# Side-chain swaps in a minibinder against a Deinococcus antitoxin domain

The target was an antitoxin Xre/MbcA/ParS-like toxin-binding domain-containing protein from Deinococcus, possibly represented here by a single domain.

Target sequence: MTTTEGPTAHLLMDARDPRSGKLDARRVASTFGLTMRELAQALERDPSGLSKHPTSDSLQEPLHELEEIGLHLREVFGDLGVGRMWLRAPNPVLEGRAPLSYLLERRPVAVQRLLLLAETGTPT

Starting binder, a 67-residue helical design: MSEASRREIEEVERRYSLLLDLYNAVLAEARRQGDRDPVRRTLAVMERNKKRHEREMRRALRVAARD

Folding the sequences together gives this model.
């Protein structure tokens, strides 16, 4: 990972294929501590196809949405290791649910809005 | 105190209160799993954010006092 300087400051480089620069589903799963089945559920995709074609053009937009969440996790928690634990931690501010459960229901915006509120103090 | 100054103080408090809630969820889960590394890292982040919060609140209160 480069420092937070330059044009890649808004990207999770560990989640991207270094040759193409495209988001890679296997790398995204590893970055978030997800199984490929969990990632496939969050993306509403077949796990086999996801594993076979992890940089498919059709995956780039939904994987980018997850990349954005990953950047916010790093900002709020200081590193993605702590952020991965938080994704699985039941949380009173989410009605006792773990944030991962929202991702698996394809409601990533609930997690993103909470992280943004924690970063800024400004309700959105 | 002006309405703008009141709003700023409330935002500083809201940010910190929410951060503590998020960090405490991590601590509870890490302790339940017996995983000391996330506990140590989270406590370090919490200490840095406590110091940041104290600075931000002092600044917000100084501005409010000049209103």
């Amino acid at each position: 990972m480069t420092t937070t300087e330059g044009p890649t400051a808004h990207l999770l480089m560990d989640a991207r294929d270094p040759r193409s620069g495209k988001l890679d589903a296997r790398r995204v799963a590893s970055t978030f501590g997800l199984t490929m089945r969990e990632l496939a559920q969050a993306l509403e995709r077949d796990p086999s196809g996801l594993s076979k074609h992890p940089t498919s053009d059709s995956l780039q937009e939904p994987l980018h949405e997850l990349e954005e969440i990953g950047l916010h996790l790093r900002e709020v928690f200081g590193d993605l290791g702590v952020g991965r634990m938080w994704l699985r931690a039941p949380n009173p501010v989410l009605e006792g649910r773990a944030p991962l459960s929202y991702l698996l229901e394809r409601r990533p915006v609930a997690v993103q809005r909470l992280l943004l509120l924690a970063e800024t103090g400004t309700p959105t | 105190m002006s309405e703008a100054s009141r709003r700023e103080i409330e935002e500083v408090e809201r940010r910190y209160s929410l951060l503590l809630d998020l960090y405490n969820a991590v601590l509870a889960e890490a302790r339940r799993q017996g995983d000391r590394d996330p506990v140590r890292r989270t406590l370090a982040v919490m200490e840095r954010n406590k110091k940041r919060h104290e600075r931000e609140m002092r600044r917000a209160l100084r501005v409010a006092a000049r209103d």

The target's site combined a hydrophobic helical surface (V76, F77, V82, M85, W86, L114, L117 and A118) with loops bearing D79 and A89 to V93. Near the chain's end, the stretch from E119 to P123 offered backbone groups for hydrogen bonding. Below, residues numbered up to 67 belong to the binder, and higher numbers to the target.

Every structure and effect described was predicted, and none was measured. Each round altered the best design so far, called the parent sequence.

## Round 1: E29->R / Q33->M

On the binder's first helix, E29 lay against target M85 and A89, and Q33 against M85. Swapping them for arginine and methionine was predicted to be harmless, but brought no gain, so the starting design stayed. R29 added a hydrogen bond to the R88 backbone while M33 lost steady contact, changes that may have offset each other.

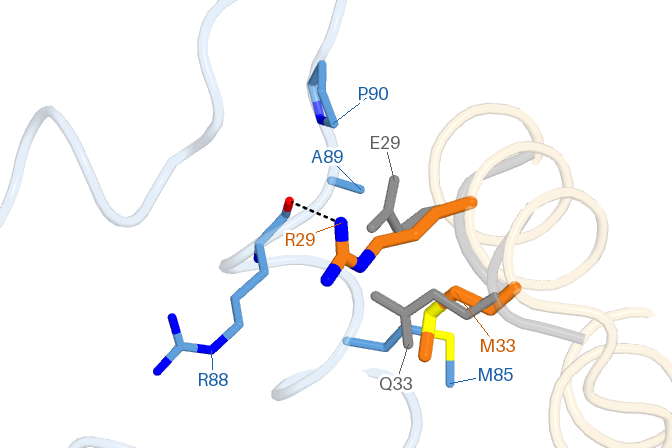
E29->R / Q33->M beside target M85, R88, A89 and P90, with old side chains gray, new ones orange and target residues blue. Each close-up shows one of several predicted models, with close polar atoms joined by dashes; the text follows the consensus of the predictions, so the two can differ.

## Round 2: L18->A

Binder L18, a first-helix residue touching target L114, L117 and A118, was shortened to alanine. The modelled interface improved, and the variant became the parent sequence. A18 still reached L117 and A118, while contacts elsewhere were both gained and lost. Leucine may have been too bulky for the helix to settle comfortably here.

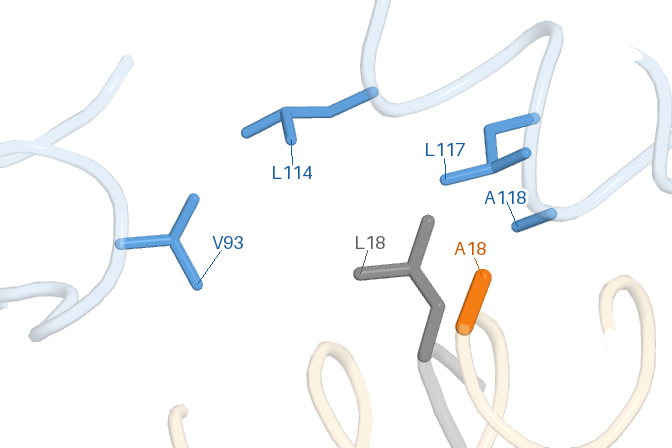
L18->A with target V93, L114, L117 and A118.

## Round 3: R32->M

Methionine replaced R32, which only grazed target P90 from the first helix. Predicted binding was essentially unchanged, and the swap was not kept. M32 found no lasting partner, suggesting a position too peripheral to matter much.

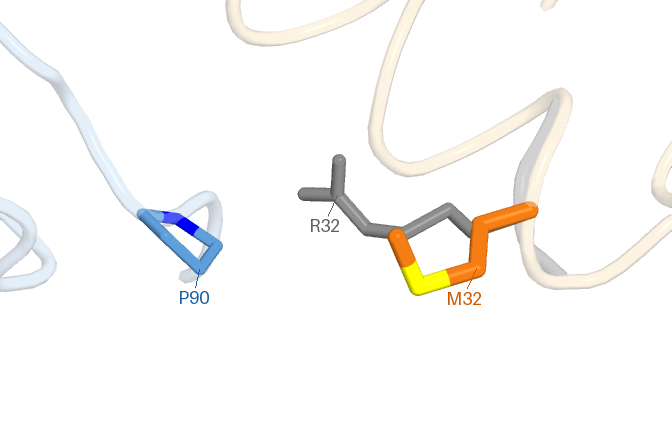
R32->M near target P90.

## Round 4: R14->F / L19->D

In the first helix, R14 hydrogen-bonded to the target's G121 backbone and leaned on P123, while L19 touched V76 and A118. With phenylalanine and aspartate in their places, the design was far inferior by the score and was discarded. It could not be placed reliably on the target. Burying a carboxylate against nonpolar residues is a plausible cause, though the two swaps were not separated.

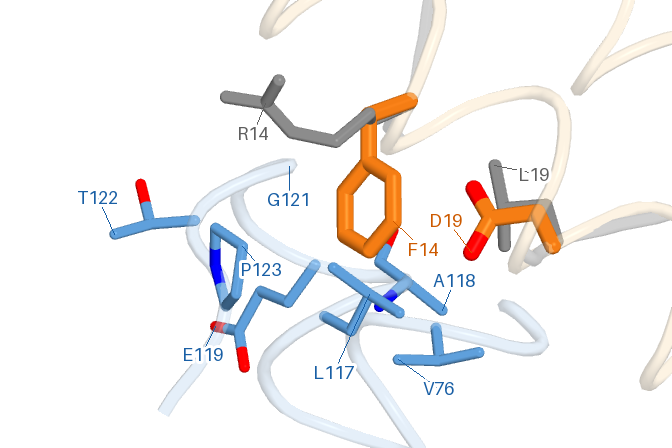
R14->F / L19->D laid onto the earlier design's pose, with target V76, A118, G121 and P123.

## Round 5: L19->F / L22->A / R41->I

These swaps altered L19, beside target V76 and A118; L22, seated against F77, W86 and A118; and second-helix R41, which formed a salt bridge with D79. Together they were predicted to diminish binding greatly, and the parent sequence stood. No trustworthy bound arrangement emerged. Alanine at 22 may have left the target's aromatic rings poorly covered, although the other swaps could have contributed.

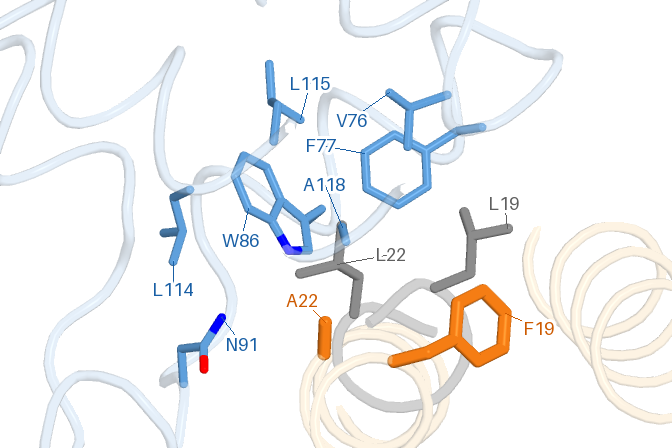
L22->A and L19->F amid target V76, F77, W86, L114 and A118.

## Round 6: R15->D / Y23->L / P38->F

Before these swaps, first-helix R15 lay along target A118, E119 and T120, and Y23 touched F77 while hydrogen-bonding to the V76 backbone. P38, on the second helix, met M85. The combination was predicted to be very harmful and was dropped. Its position on the target was too uncertain to assign contacts, but aspartate at 15 would probably be unwelcome beside E119 and the nearby backbone oxygens.

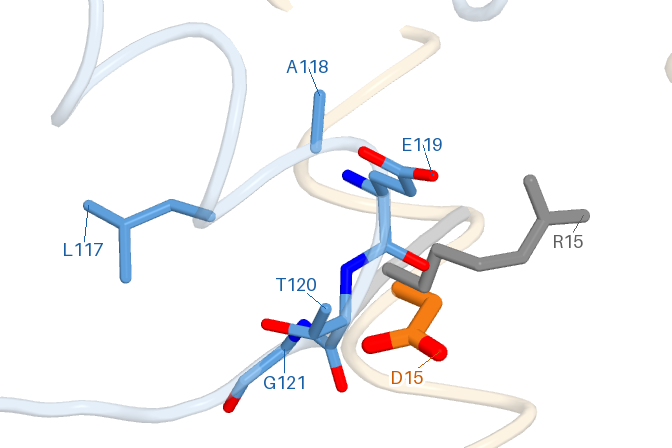
R15->D alongside target L117 to G121.

## Round 7: E11->R / P38->M

Arginine replaced first-helix E11, which rested on target G121, and methionine replaced P38, which rested on M85. This pair was predicted to boost binding and was carried forward. R11 formed a hydrogen bond to the T120 backbone, and M38 reached V82 as well as M85. Removing an acid near backbone carbonyls could have helped, as could extending a flexible nonpolar chain over the hydrophobic surface.

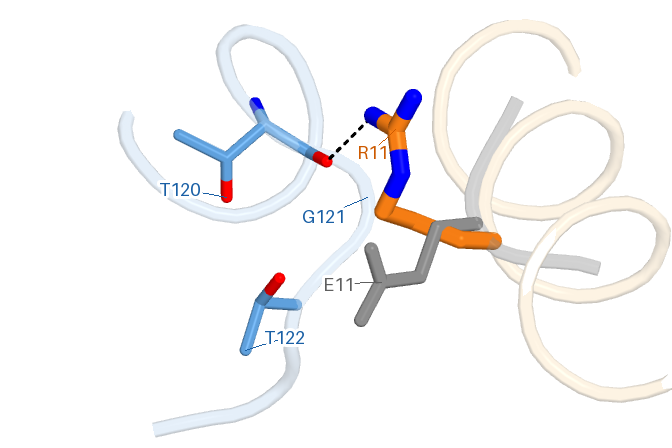
E11->R next to target T120, G121 and T122.

## Round 8: L19->F / Y23->A / V63->A

L19, now touching only target A118, became phenylalanine. Alanine replaced both Y23, with its F77 contact and hydrogen bond to V76, and V63, which lay off the interface in the second helix. The result was superior by the score and became the parent sequence.

F19 settled against V76, A23 scarcely reached F77, and R15 gained a hydrogen bond to the A118 backbone. Moving the aromatic ring one helical turn may have seated the helix better. Evidently F19 could be accommodated, which pointed suspicion in round 5 toward the other swaps or toward crowding with Y23.

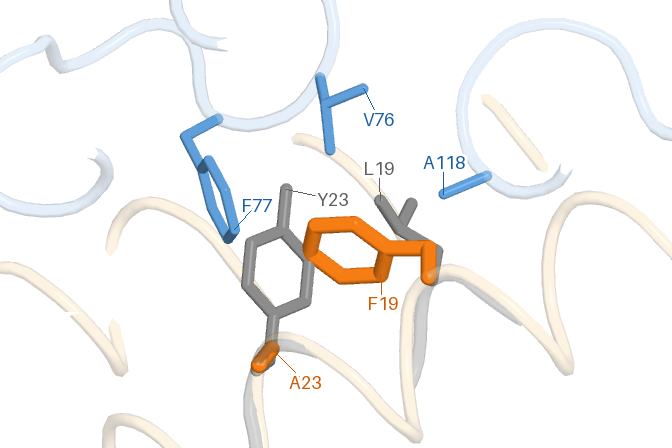
L19->F and Y23->A with target V76, F77 and A118.

## Round 9: M38->I

Binder M38, by now covering target G81, V82 and M85, was exchanged for isoleucine. The two designs were level by the score, so methionine stayed. I38 retained G81 and M85, while binder T42 picked up V82. Either aliphatic side chain seemed adequate for this patch.

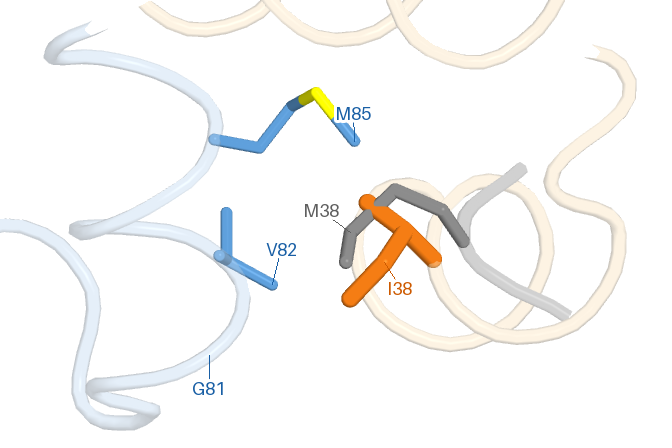
M38->I against target G81, V82 and M85.

## Round 10: R14->F / A18->N / L22->V

This round changed R14, hydrogen-bonded to target G121; A18, facing L117 and A118; and L22, nestled among F77, W86, L114 and A118. The modelled interface neither improved nor deteriorated, and the parent sequence remained.

F14 lay on L117, N18 kept alanine's partners, and V22 still met both aromatic residues. New nonpolar contacts may have compensated for those lost. The tolerance of F14 here made D19 the likelier culprit in round 4.

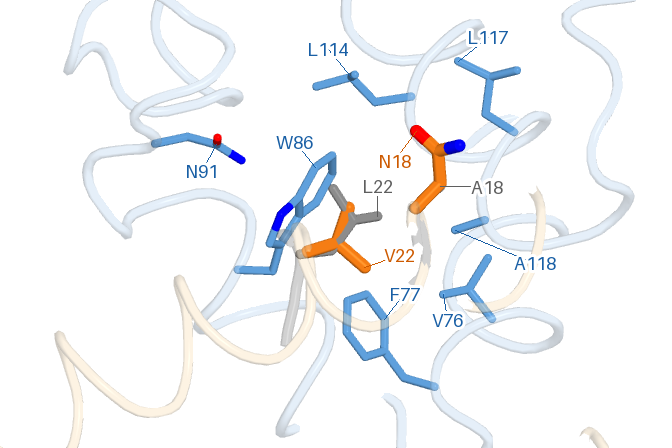
L22->V and A18->N among target F77, W86, L114, L117 and A118.

## Round 11: R11->M

Methionine was tried in place of R11, which touched target G121 and hydrogen-bonded to the T120 backbone. The swap was predicted to be harmless, though it was not adopted. M11 kept only the G121 contact, so the hydrogen bond was probably not the source of the gain in round 7.

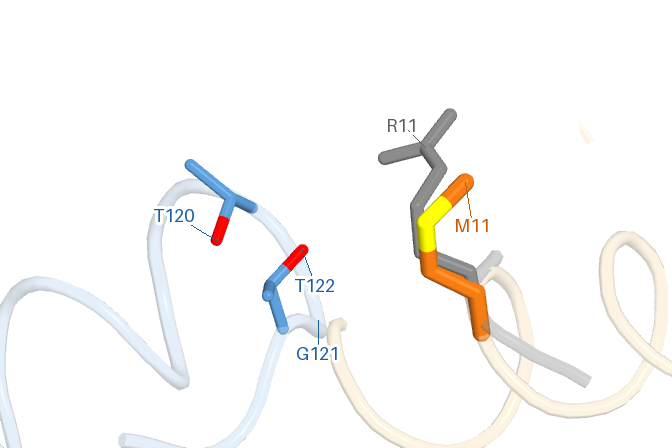
R11->M beside target T120, G121 and T122.

## Round 12: R41->D / R59->E

Two second-helix arginines became acids. R41 paired with target D79 but also sat near the positive R84, whereas R59 had no regular partner. Predicted binding hardly moved, and both arginines were retained. D41 merely brushed V82, and E59 stayed clear of the target. The salt bridge was apparently worth little, perhaps because repulsion from R84 offset it.

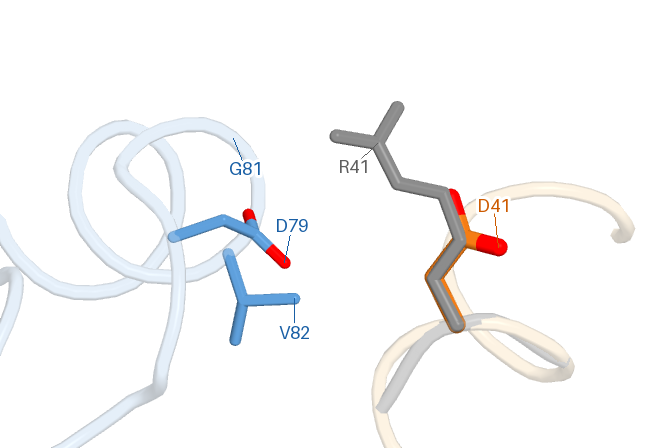
R41->D near target D79, G81 and V82.

## Round 13: R11->N / R15->K / R41->Y

Three arginines were replaced: R11 and R15, hydrogen-bonded to the target backbone at T120 and A118 respectively, and R41, the partner of D79. The modelled interface deteriorated, and the variant was set aside.

Both backbone bonds disappeared, and K15 touched only E119 and T120, while Y41 hydrogen-bonded to D79. Since positions 11 and 41 had tolerated other swaps, lysine at 15 was the leading suspect, as it lacks arginine's broad, flat array of hydrogen-bond donors.

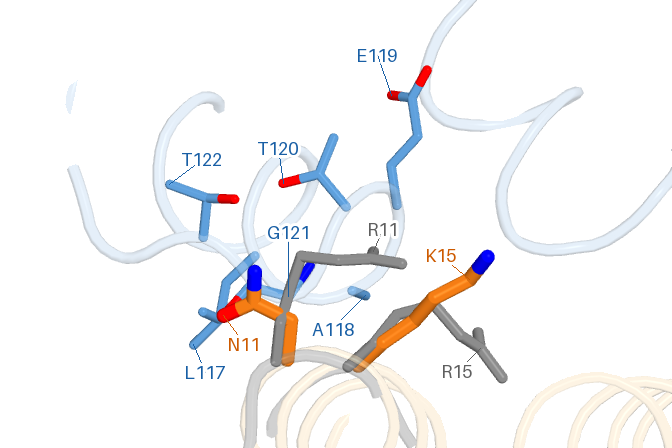
R15->K and R11->N along target L117 to T122.

## Round 14: A18->E / L22->I / R52->F

Glutamate replaced A18, opposite target L117 and A118, and isoleucine replaced L22 in the hollow by F77 and W86. Second-helix R52, hydrogen-bonded to the E119 backbone, became phenylalanine. By the score, this design was far inferior to the parent sequence, which was kept.

E18 lay against L117 and A118, I22 retained the aromatic contacts, and F52 met T120. Meanwhile, R11 and R14 lost their backbone hydrogen bonds. A charge pressed onto a nonpolar surface may have displaced that end of the helix, although E18 was never tested alone.

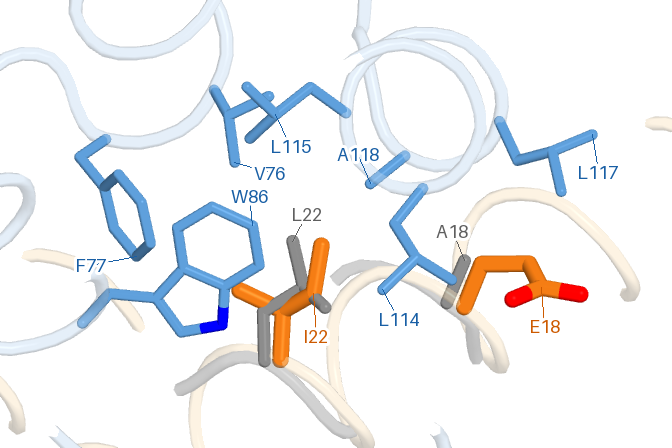
L22->I and A18->E with target F77, W86, L114, L115, L117 and A118.

## Round 15: M38->I / V39->I / R59->E

Of these three second-helix positions, only M38 engaged the target, at G81, V82 and M85. The swaps were predicted to be neutral and went no further. I38 again touched G81 and M85, while I39 and E59 remained outside the interface, in keeping with rounds 9 and 12.

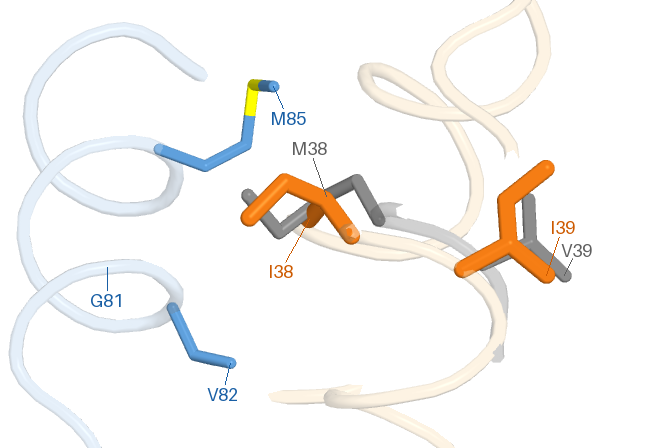
M38->I and V39->I near target G81, V82 and M85.

## Round 16: T42->A / K51->R

Also on the second helix, T42, in glancing contact with target V82, became alanine, and the unengaged K51 became arginine. The score did not distinguish this variant from the parent sequence, which stayed. A42 still skimmed V82 and R51 found no partner, so neither position appeared to contribute much.

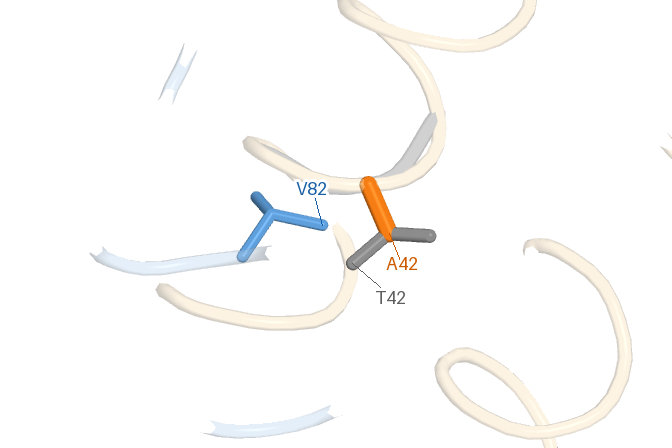
T42->A beside target V82.

## Round 17: A4->E / R48->E

Glutamates replaced first-helix A4, which made no steady contact, and second-helix R48, at the fringe of target F77, G78 and D79. The pair was predicted to be harmless but unhelpful, and was left behind. Neither glutamate engaged the target, which probably explains why the added negative charge was tolerated.

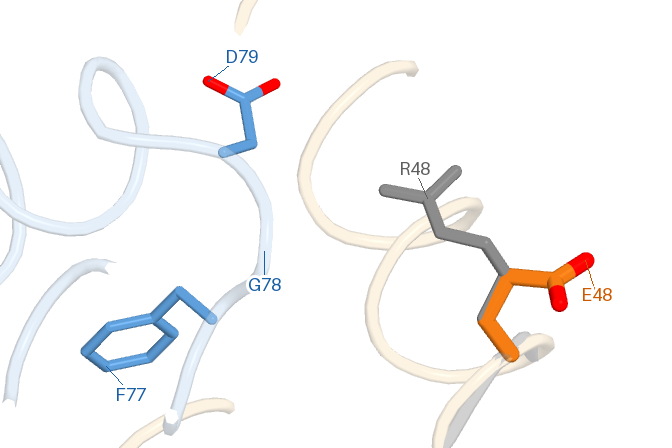
R48->E near target F77, G78 and D79.

## Round 18: R11->V / R52->L

Nonpolar residues replaced R11 and R52, hydrogen-bond donors to the target backbone at T120 and E119. The modelled interface held steady, and the parent sequence was unchanged. V11 still touched G121, while L52 lost contact. Both bonds thus seemed dispensable, perhaps because water competes well for exposed polar groups.

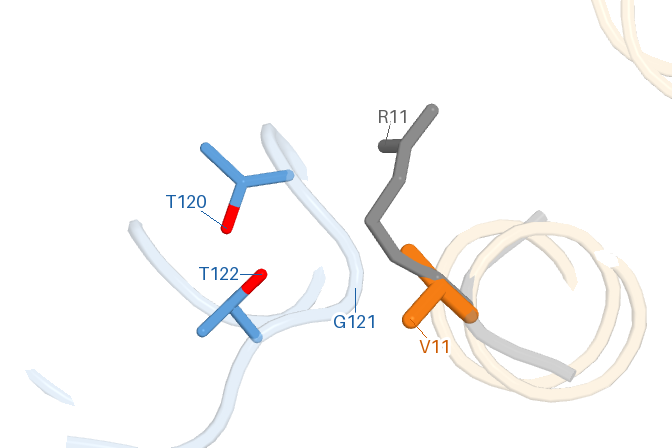
R11->V with target T120, G121 and T122.

## The final design

The best design overall came from round 8. It carried E11->R / L18->A / L19->F / Y23->A / P38->M / V63->A, was far superior to the start by the score, and had a confidently predicted interface.

Final sequence: MSEASRREIERVERRYSAFLDLANAVLAEARRQGDRDMVRRTLAVMERNKKRHEREMRRALRAAARD

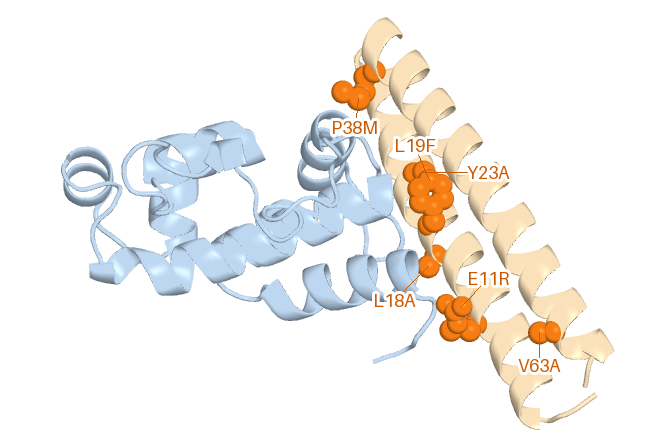
The whole final complex, with the target pale blue, the binder pale orange and side chains differing from the start as orange spheres.

## What this target wants from a binder

The predictions favored a first helix with a closely fitting nonpolar face. Alanine at binder position 18, opposite target L117 and A118, was the only gain traced to a single swap. Leucine at 22 covered F77 and W86, with valine tolerated in one combination, and V26 extended that face to V82 and M85. Phenylalanine at 19, against V76, was favored in company with alanine at 23. On the second helix, methionine or isoleucine at 38 suited the M85 patch.

Among polar residues, the predictions most favored keeping arginine at 15, beside the target backbone from A118 to G121. The hydrogen bonds from 11, 14 and 52 and the salt bridge from 41 appeared replaceable. The swaps to avoid were acids at 15, 18 or 19, alanine at 22 and possibly lysine at 15, each an inference from variants that carried several changes at once.